Scientist: The binder covers a patch of helix, strand and loop on a bacterial HTH asnC-type domain-containing protein, where hydrophobic side chains lie beside charged ones.

The target is MIKLDHRDIEILRVLAREGRVSKAVLAEKINLSATPAWERLKKLEKHGLVTRYCAEFNLRKLGPHVTLFVAAELTDHTAASFQRFERALERHDEVVGCWALGGGFDYLLHIITRDIEAYQTLIDTMLDARIGIARYFTYIVTKQVKGPSAPPFALLAGQSD

The starting minibinder is SPISPRRRRAVAELYQQAIESAARHPDSPEAESLFRQAIRFFRRNGLEEQAREAERAYARSRQ

The two are predicted to dock like this:
Amino acid sequence: MIKLDHRDIEILRVLAREGRVSKAVLAEKINLSATPAWERLKKLEKHGLVTRYCAEFNLRKLGPHVTLFVAAELTDHTAASFQRFERALERHDEVVGCWALGGGFDYLLHIITRDIEAYQTLIDTMLDARIGIARYFTYIVTKQVKGPSAPPFALLAGQSD
Amino acid sequence: SPISPRRRRAVAELYQQAIESAARHPDSPEAESLFRQAIRFFRRNGLEEQAREAERAYARSRQ
Repeated sequence: MIKLDHRDIEILRVLAREGRVSKAVLAEKINLSATPAWERLKKLEKHGLVTRYCAEFNLRKLGPHVTLFVAAELTDHTAASFQRFERALERHDEVVGCWALGGGFDYLLHIITRDIEAYQTLIDTMLDARIGIARYFTYIVTKQVKGPSAPPFALLAGQSD
Repeated sequence: SPISPRRRRAVAELYQQAIESAARHPDSPEAESLFRQAIRFFRRNGLEEQAREAERAYARSRQ
């Protein structure tokens, strides 16, 4: 288990907010000189806590879009059925996330499409492929109330203020 | 190409559900976009009553 101090947590927060930063910027933000700050970052990367750096996008600049979540229940709850469903999702770029769930539904899908017509085409295509969906419910996002947010690094590391 | 009557009904139902929820969040960019998309879809597909209802709902939500 990796041990993190207060400075390590602040590095993670800087990265979550700003992405990749220079040595000088990092050092300034966590109040260290450049070499110790950079060594801490490299340690976090080496341990695999920091995996990669990605951009964040404002999708509205590409024109209108719709964000949806779909709760899906499969007909069969066998390993083969789960694998078939999960492999089928790889064909659809519109499916930007999928989680297996505990509880009443088997999966939650996160979907982005141009409009609801495109969504309807997508879901009809998936149903026609007979990948085992017994029932599903569509939830259209009408407001993003919170996010994206940095993970609660201090809580997860056991360092509450 | 023309949408089948069955798919048109399914899409119209989803738009109707979306704008009913969107009316609670009139300031949201997502809600504004959904109303515009819904109205355009309804008109494009000859659903004039639903288009007018959507326009009135959008106007009311902004008051």

How do they meet?

Colleague: The binder has 63 residues, so higher numbers always belong to the target. Its first helix lies along Ile116 to Asp124 and reaches the strand bearing Thr138 and Ile140. Its loop and second helix meet Thr142 and Lys143. All structures and outcomes here are model predictions, and experiments might disagree.

Scientist: With Leu14Ile and Tyr15Phe in the binder's first helix, would the complex be more or less stable?

Colleague: Much less stable, by prediction. Leu14 nestles among Ile116, Tyr119, Thr138 and Ile140, and isoleucine loses Thr138. Phenylalanine lacks the hydroxyl that lets Tyr15 hydrogen-bond to Glu117 and the Ile116 backbone. Either loss could matter.

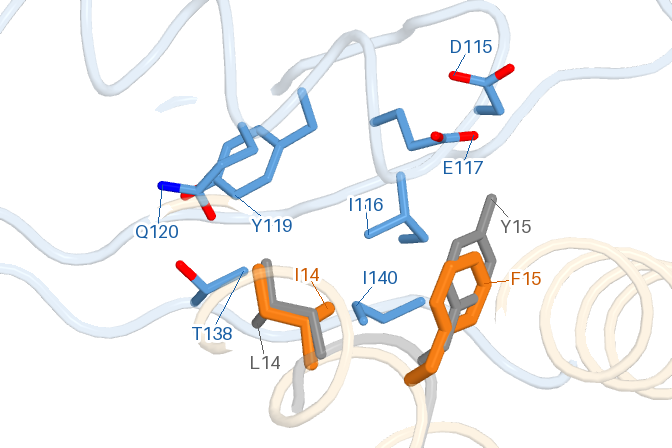
Leu14Ile and Tyr15Phe near Ile116, Glu117 and Thr138, with old side chains gray, new ones orange and target residues blue. In every panel, a dashed line is a polar contact in that particular model; a bond that most other predictions lack is treated as absent in the text.

Scientist: Is complex formation favoured or disfavoured by Asp27Glu in the loop and Ser33Thr in the second helix?

Colleague: Favoured, the model says, and this becomes the current lead. The longer glutamate forms a salt bridge with Lys143 that aspartate lacks, while residue 33 still only grazes Pro64 and His65. Gln37 also gains a hydrogen bond to the Arg114 backbone. The bridge may contribute, but neither edit is isolated.

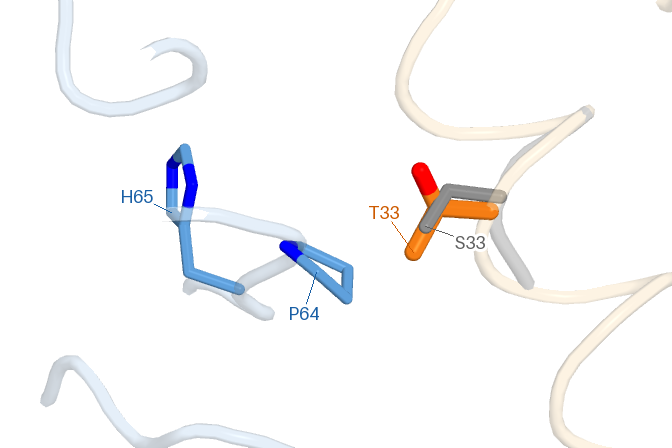
Ser33Thr beside the target's Pro64 and His65.

Scientist: Do Ala22Ile in the first helix and Ser28Ala in the loop help or hurt?

Colleague: They are predicted to hurt badly. Isoleucine touches Thr142 as alanine does, but removing the Ser28 hydroxyl removes a hydrogen bond to the Thr142 backbone, which may anchor the loop.

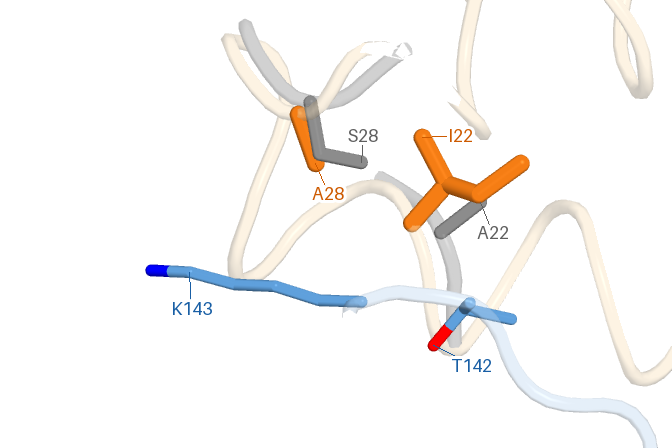
Ser28Ala and Ala22Ile by Thr142 and Lys143.

Scientist: What would Leu14Ile with Ala18Asn, a helical turn along, do to stability?

Colleague: The modelled complex is far less stable. Isoleucine again misses Thr138, and polar asparagine replaces a methyl against hydrophobic Ile140. Ala22 loses Thr142, suggesting the helix sits differently.

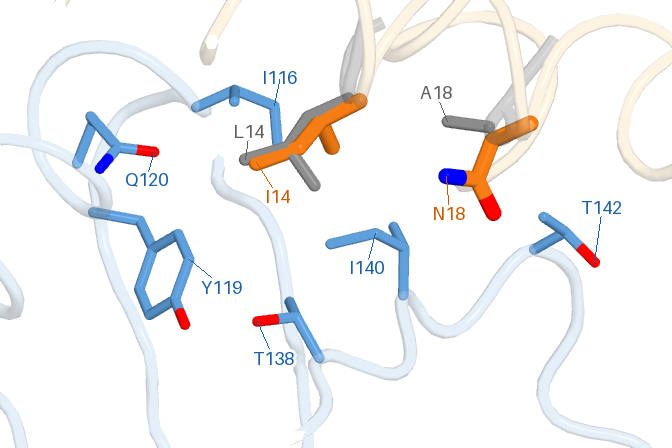
Leu14Ile and Ala18Asn near Thr138, Ile140 and Thr142.

Scientist: Do Arg7Glu, early in the first helix, and Leu14Tyr favour complex formation?

Colleague: They strongly disfavour it in the prediction, and the binder cannot be placed reliably, so new contacts are unknown. Arg7 in the lead pairs with Asp124, which glutamate would presumably repel, and tyrosine may crowd leucine's site.

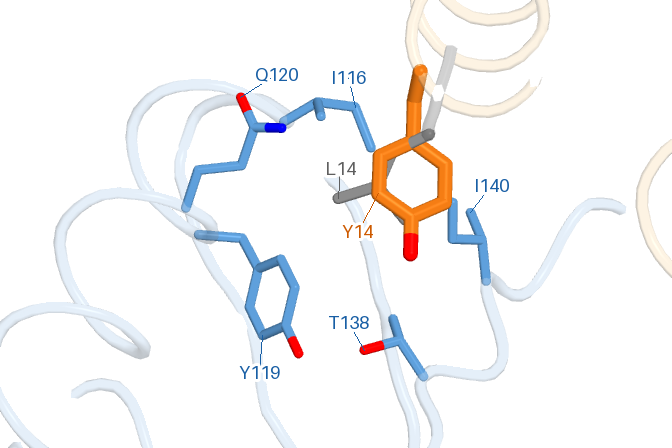
Leu14Tyr with Ile116, Tyr119, Thr138 and Ile140.

Scientist: Do Arg7Phe and Ala18Tyr help or hurt?

Colleague: They hurt the predicted binding. Phenylalanine rests against Glu117 and Gln120 but gives up arginine's salt bridge and its hydrogen bond to Thr121. Tyr18 gains contact with Tyr139 and Thr142 and bonds to the Thr138 backbone, yet Leu14 loses Ile140. New contacts can come at the expense of existing ones.

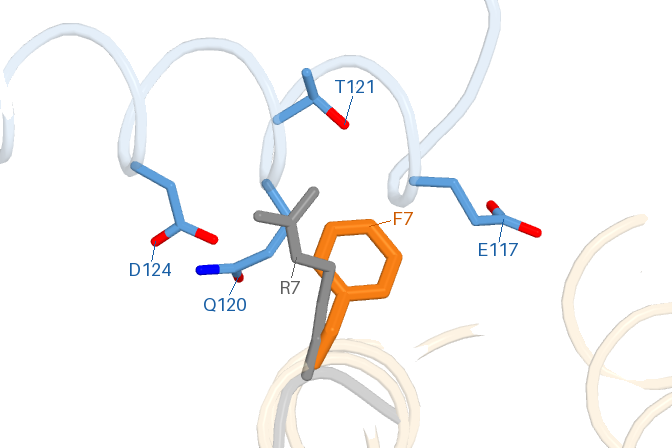
Arg7Phe beside Glu117, Gln120, Thr121 and Asp124.

Scientist: With Glu27Asp in the loop and Glu30Asp just beyond it, is the complex more or less stable?

Colleague: About equally stable, as computed, so the lead stays. The Lys143 bridge goes, as does Glu30's hydrogen bond to the Gln144 backbone, but Asp30 pairs with the target's Arg60. One bridge may compensate for the other.

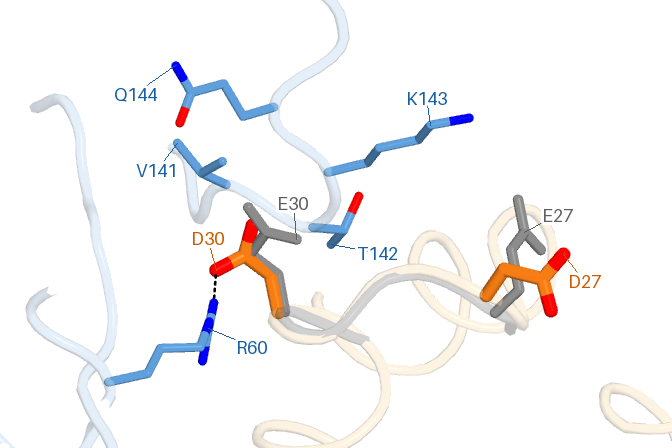
Glu30Asp and Glu27Asp near the target's Arg60, Lys143 and Gln144.

Scientist: Is formation favoured by Arg7Trp and Val11Arg, both in the first helix?

Colleague: It is predicted to be heavily disfavoured. Tryptophan makes no lasting contact in place of Arg7's polar bonds. Val11 lies against Glu117 and Gln120, and arginine there keeps only Gln120, forming no salt bridge despite the nearby acid.

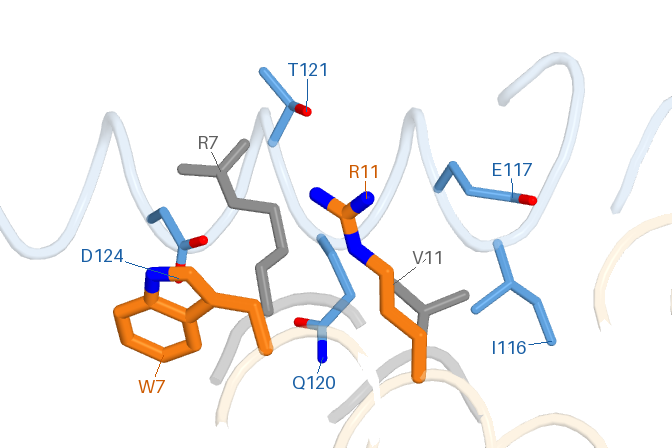
Val11Arg and Arg7Trp near Glu117, Gln120 and Asp124.

Scientist: Do Ala10Ser and Ala18Leu, along the same helix, help or hurt?

Colleague: They hurt greatly in the model. Serine sits more firmly against Gln120 and leucine still meets Ile140, but Tyr15 and Ala22 lose contacts. Perhaps extra bulk at 18 props the helix away from the target.

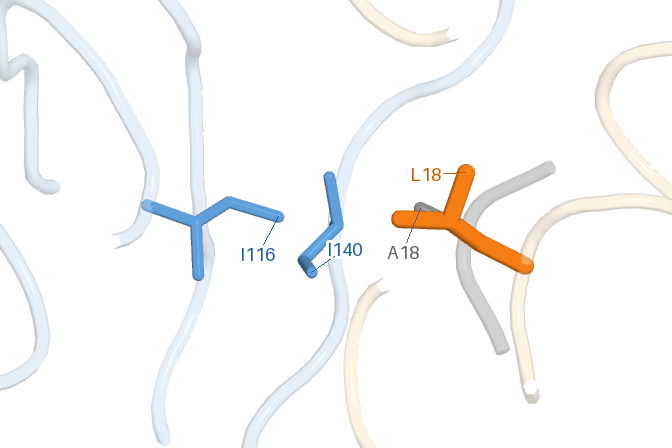
Ala18Leu beside Ile116 and Ile140.

Scientist: Would Arg7Lys, with Gln37Thr in the second helix, raise or lower stability?

Colleague: Lower it, by prediction. Lysine keeps the charge and the Thr121 hydrogen bond but not the Asp124 bridge, so charge alone seems insufficient. The shorter threonine still touches Asp115 but loses the Arg114 backbone. Tyr15 also parts from Glu117.

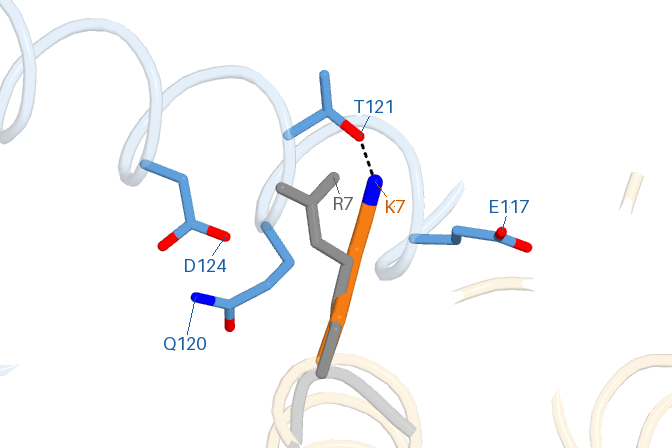
Arg7Lys near Thr121 and Asp124.

Scientist: Are Val11Met and Tyr15Glu favourable or unfavourable for the complex?

Colleague: Very unfavourable, as modelled. Methionine keeps valine's partners, but glutamate loses tyrosine's hydrogen bonds and brings negative charge near Glu117. That target residue loses the binder's Phe41 and pairs with its Arg44, apparently without making up the difference.

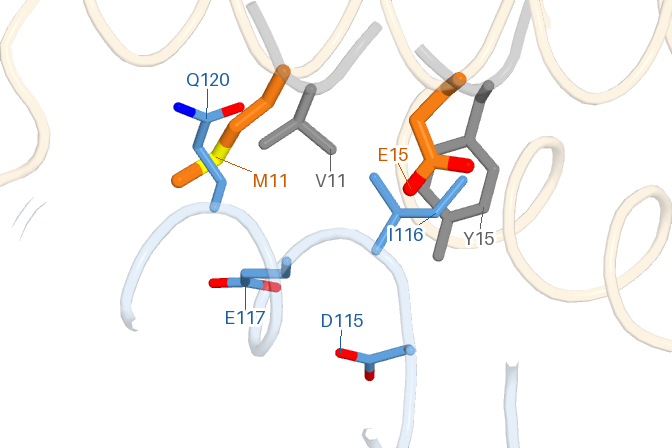
Tyr15Glu and Val11Met by Ile116, Glu117 and Gln120.

Scientist: Do Val11Ile and Ser21Gly, both in the first helix, help or hurt?

Colleague: They are predicted to help, and this becomes the current lead. Isoleucine keeps valine's branched shape and adds a carbon, possibly fitting Glu117 and Gln120 more snugly. Glycine gives up serine's hydrogen bond to Thr142, while Arg7 gains one to the Glu117 backbone. The credit belongs to the pair.

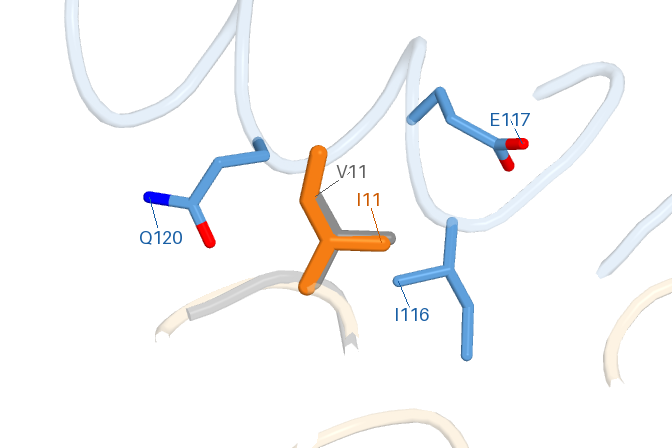
Val11Ile beside Ile116, Glu117 and Gln120.

Scientist: With Glu53Arg and Arg60Ala in the binder's third helix, is the complex more or less stable?

Colleague: About as stable, in the prediction. Neither position engages the target before or after, which probably explains it. The lead is unchanged.

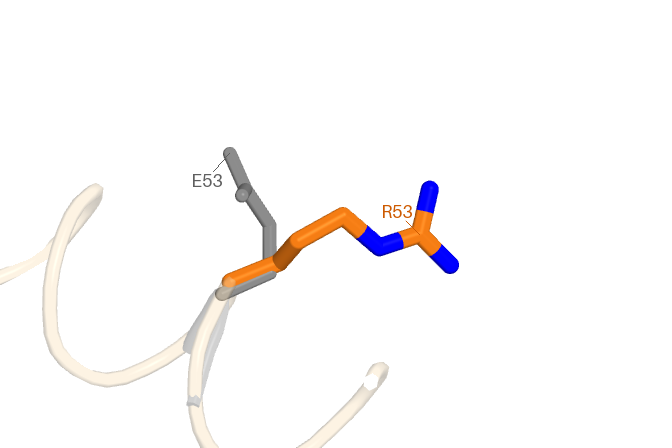
Glu53Arg, with no target residue near enough to draw.

Scientist: Is formation favoured or disfavoured by Arg7Glu with Ala10Tyr?

Colleague: The model strongly disfavours it. Glutamate loses arginine's bonds to Glu117, Thr121 and Asp124, and sets a negative charge beside Asp124, likely turning attraction into repulsion. Tyrosine leans on Gln120, which alanine only brushes, but that does not rescue the design.

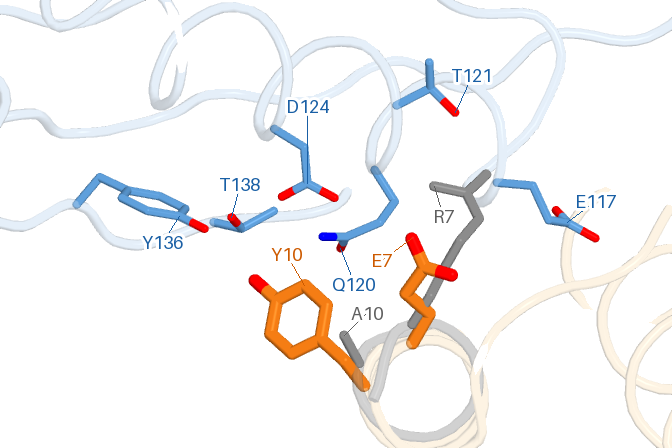
Arg7Glu and Ala10Tyr near Gln120, Thr121 and Asp124.

Scientist: Do the first-helix neighbours Gln17Val and Ala18Gln help or hurt?

Colleague: They hurt predicted binding severely. Valine loses a faint contact with Thr138. Gln18 still meets Ile140, but Ala22 and Glu30 come away from Thr142, again hinting that a larger residue at 18 disturbs the fit nearby.

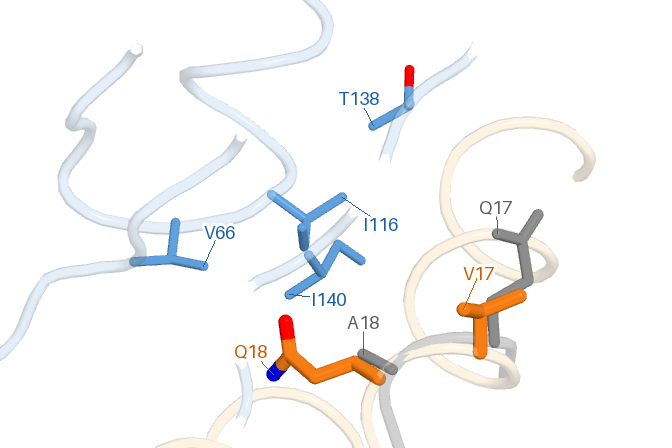
Ala18Gln and Gln17Val near Thr138 and Ile140.

Scientist: What would Leu14Phe and Glu27Leu do to stability?

Colleague: The computed complex is much less stable. Leucine at 27 cannot bridge to Lys143, while phenylalanine keeps all of Leu14's partners. The ring may fit poorly, but the contacts do not show that, and they hardly explain so large a drop.

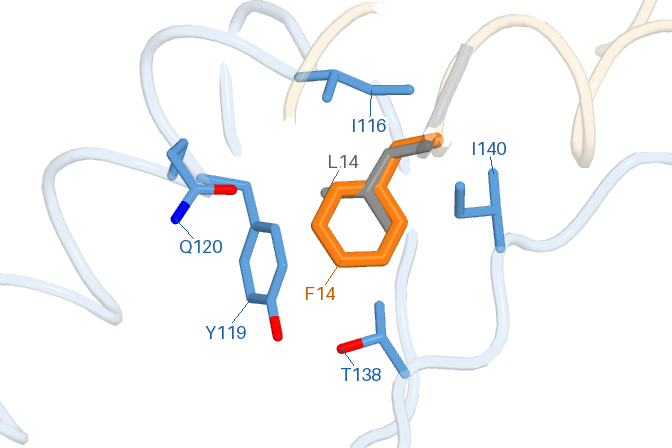
Leu14Phe among Ile116, Tyr119, Thr138 and Ile140.

Scientist: Do Leu14Pro and Tyr15Trp favour complex formation?

Colleague: They are predicted to disfavour it sharply, and no trustworthy bound arrangement emerges. Proline tends to break helices, and tryptophan is larger than tyrosine and lacks its hydroxyl. Both might disrupt the contact around Ile116, though that is inference from chemistry alone.

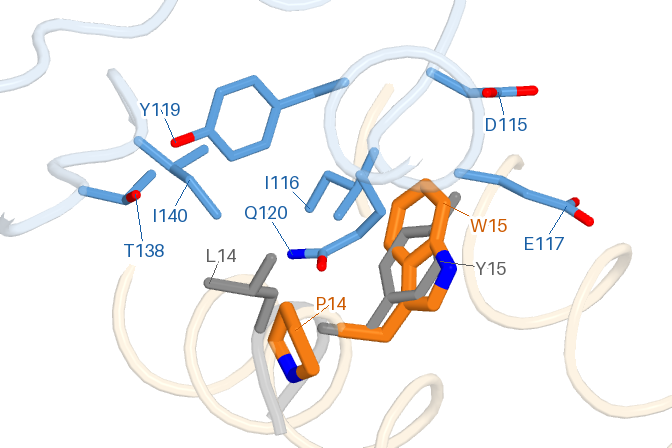
Leu14Pro and Tyr15Trp with Ile116, Glu117 and Ile140.

Scientist: Do Ala18Leu and Ala22Met help or hurt?

Colleague: They hurt a great deal, as modelled. Leucine adds Ile116 to its Ile140 contact and methionine keeps Thr142, but Ser28 and Glu30 slip off Lys143. The bulk seems to displace the neighbouring loop.

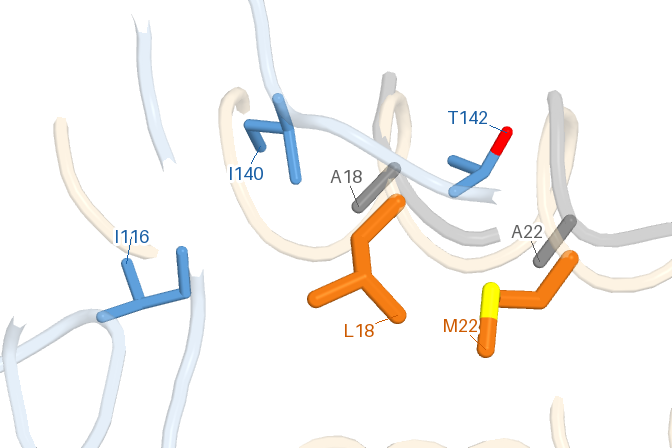
Ala18Leu and Ala22Met by Ile116, Ile140 and Thr142.

Scientist: With Leu34Arg and Phe41Asp in the second helix, is the complex more or less stable?

Colleague: Far less stable by prediction, with the binder's placement too uncertain to read. In the lead, Leu34 covers Val66, Ile140 and Thr142, and Phe41 lies against Glu117. The edits would probably bury a charge in a hydrophobic patch and put one acid beside another.

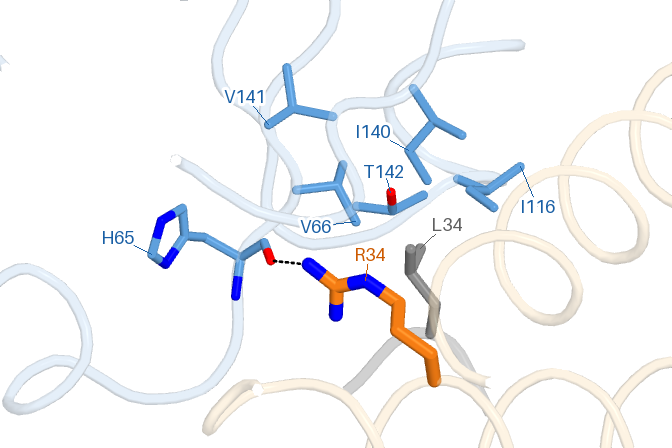
Leu34Arg with Val66, Ile140 and Thr142.

Scientist: Which design comes out best overall?

Colleague: The one carrying Val11Ile, Ser21Gly, Asp27Glu and Ser33Thr. It is predicted to bind far better than the start, with a confidently modelled interface.

Its sequence is SPISPRRRRAIAELYQQAIEGAARHPESPEAETLFRQAIRFFRRNGLEEQAREAERAYARSRQ

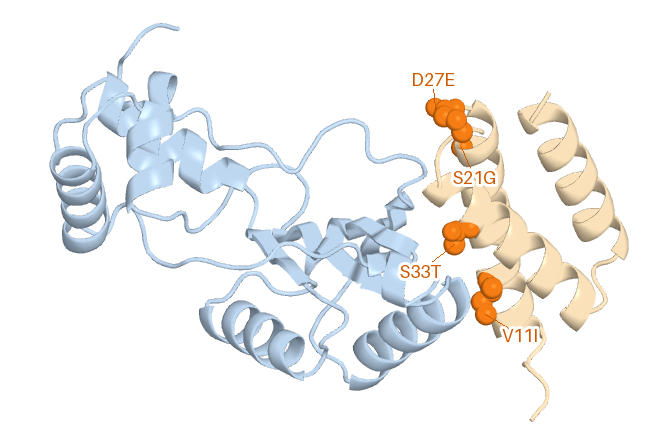
The final complex, with the target pale blue, the binder pale orange and side chains that differ from the start as orange spheres.

Scientist: So what does this target want from a binder?

Colleague: Every step pairs two edits, so preferences at single positions are inferences. The predictions favour a closely fitted hydrophobic centre: leucine at 14 among Ile116, Tyr119, Thr138 and Ile140, leucine at 34 over Val66 and Ile140, and small alanines at 18 and 22 against the target's Ile140 and Thr142. Around Glu117 they favour isoleucine at 11, phenylalanine at 41 and tyrosine at 15 with its hydrogen-bonding hydroxyl.

At the edges, they favour arginine at 7 for Thr121 and Asp124, serine at 28 and glutamine at 37 for the target's backbone, and acids at 27 and 30 within reach of Lys143 or the target's Arg60. They weigh against enlarging 18 or 22, reshaping 14, burying charge at 34, and placing acids opposite Glu117 or Asp124.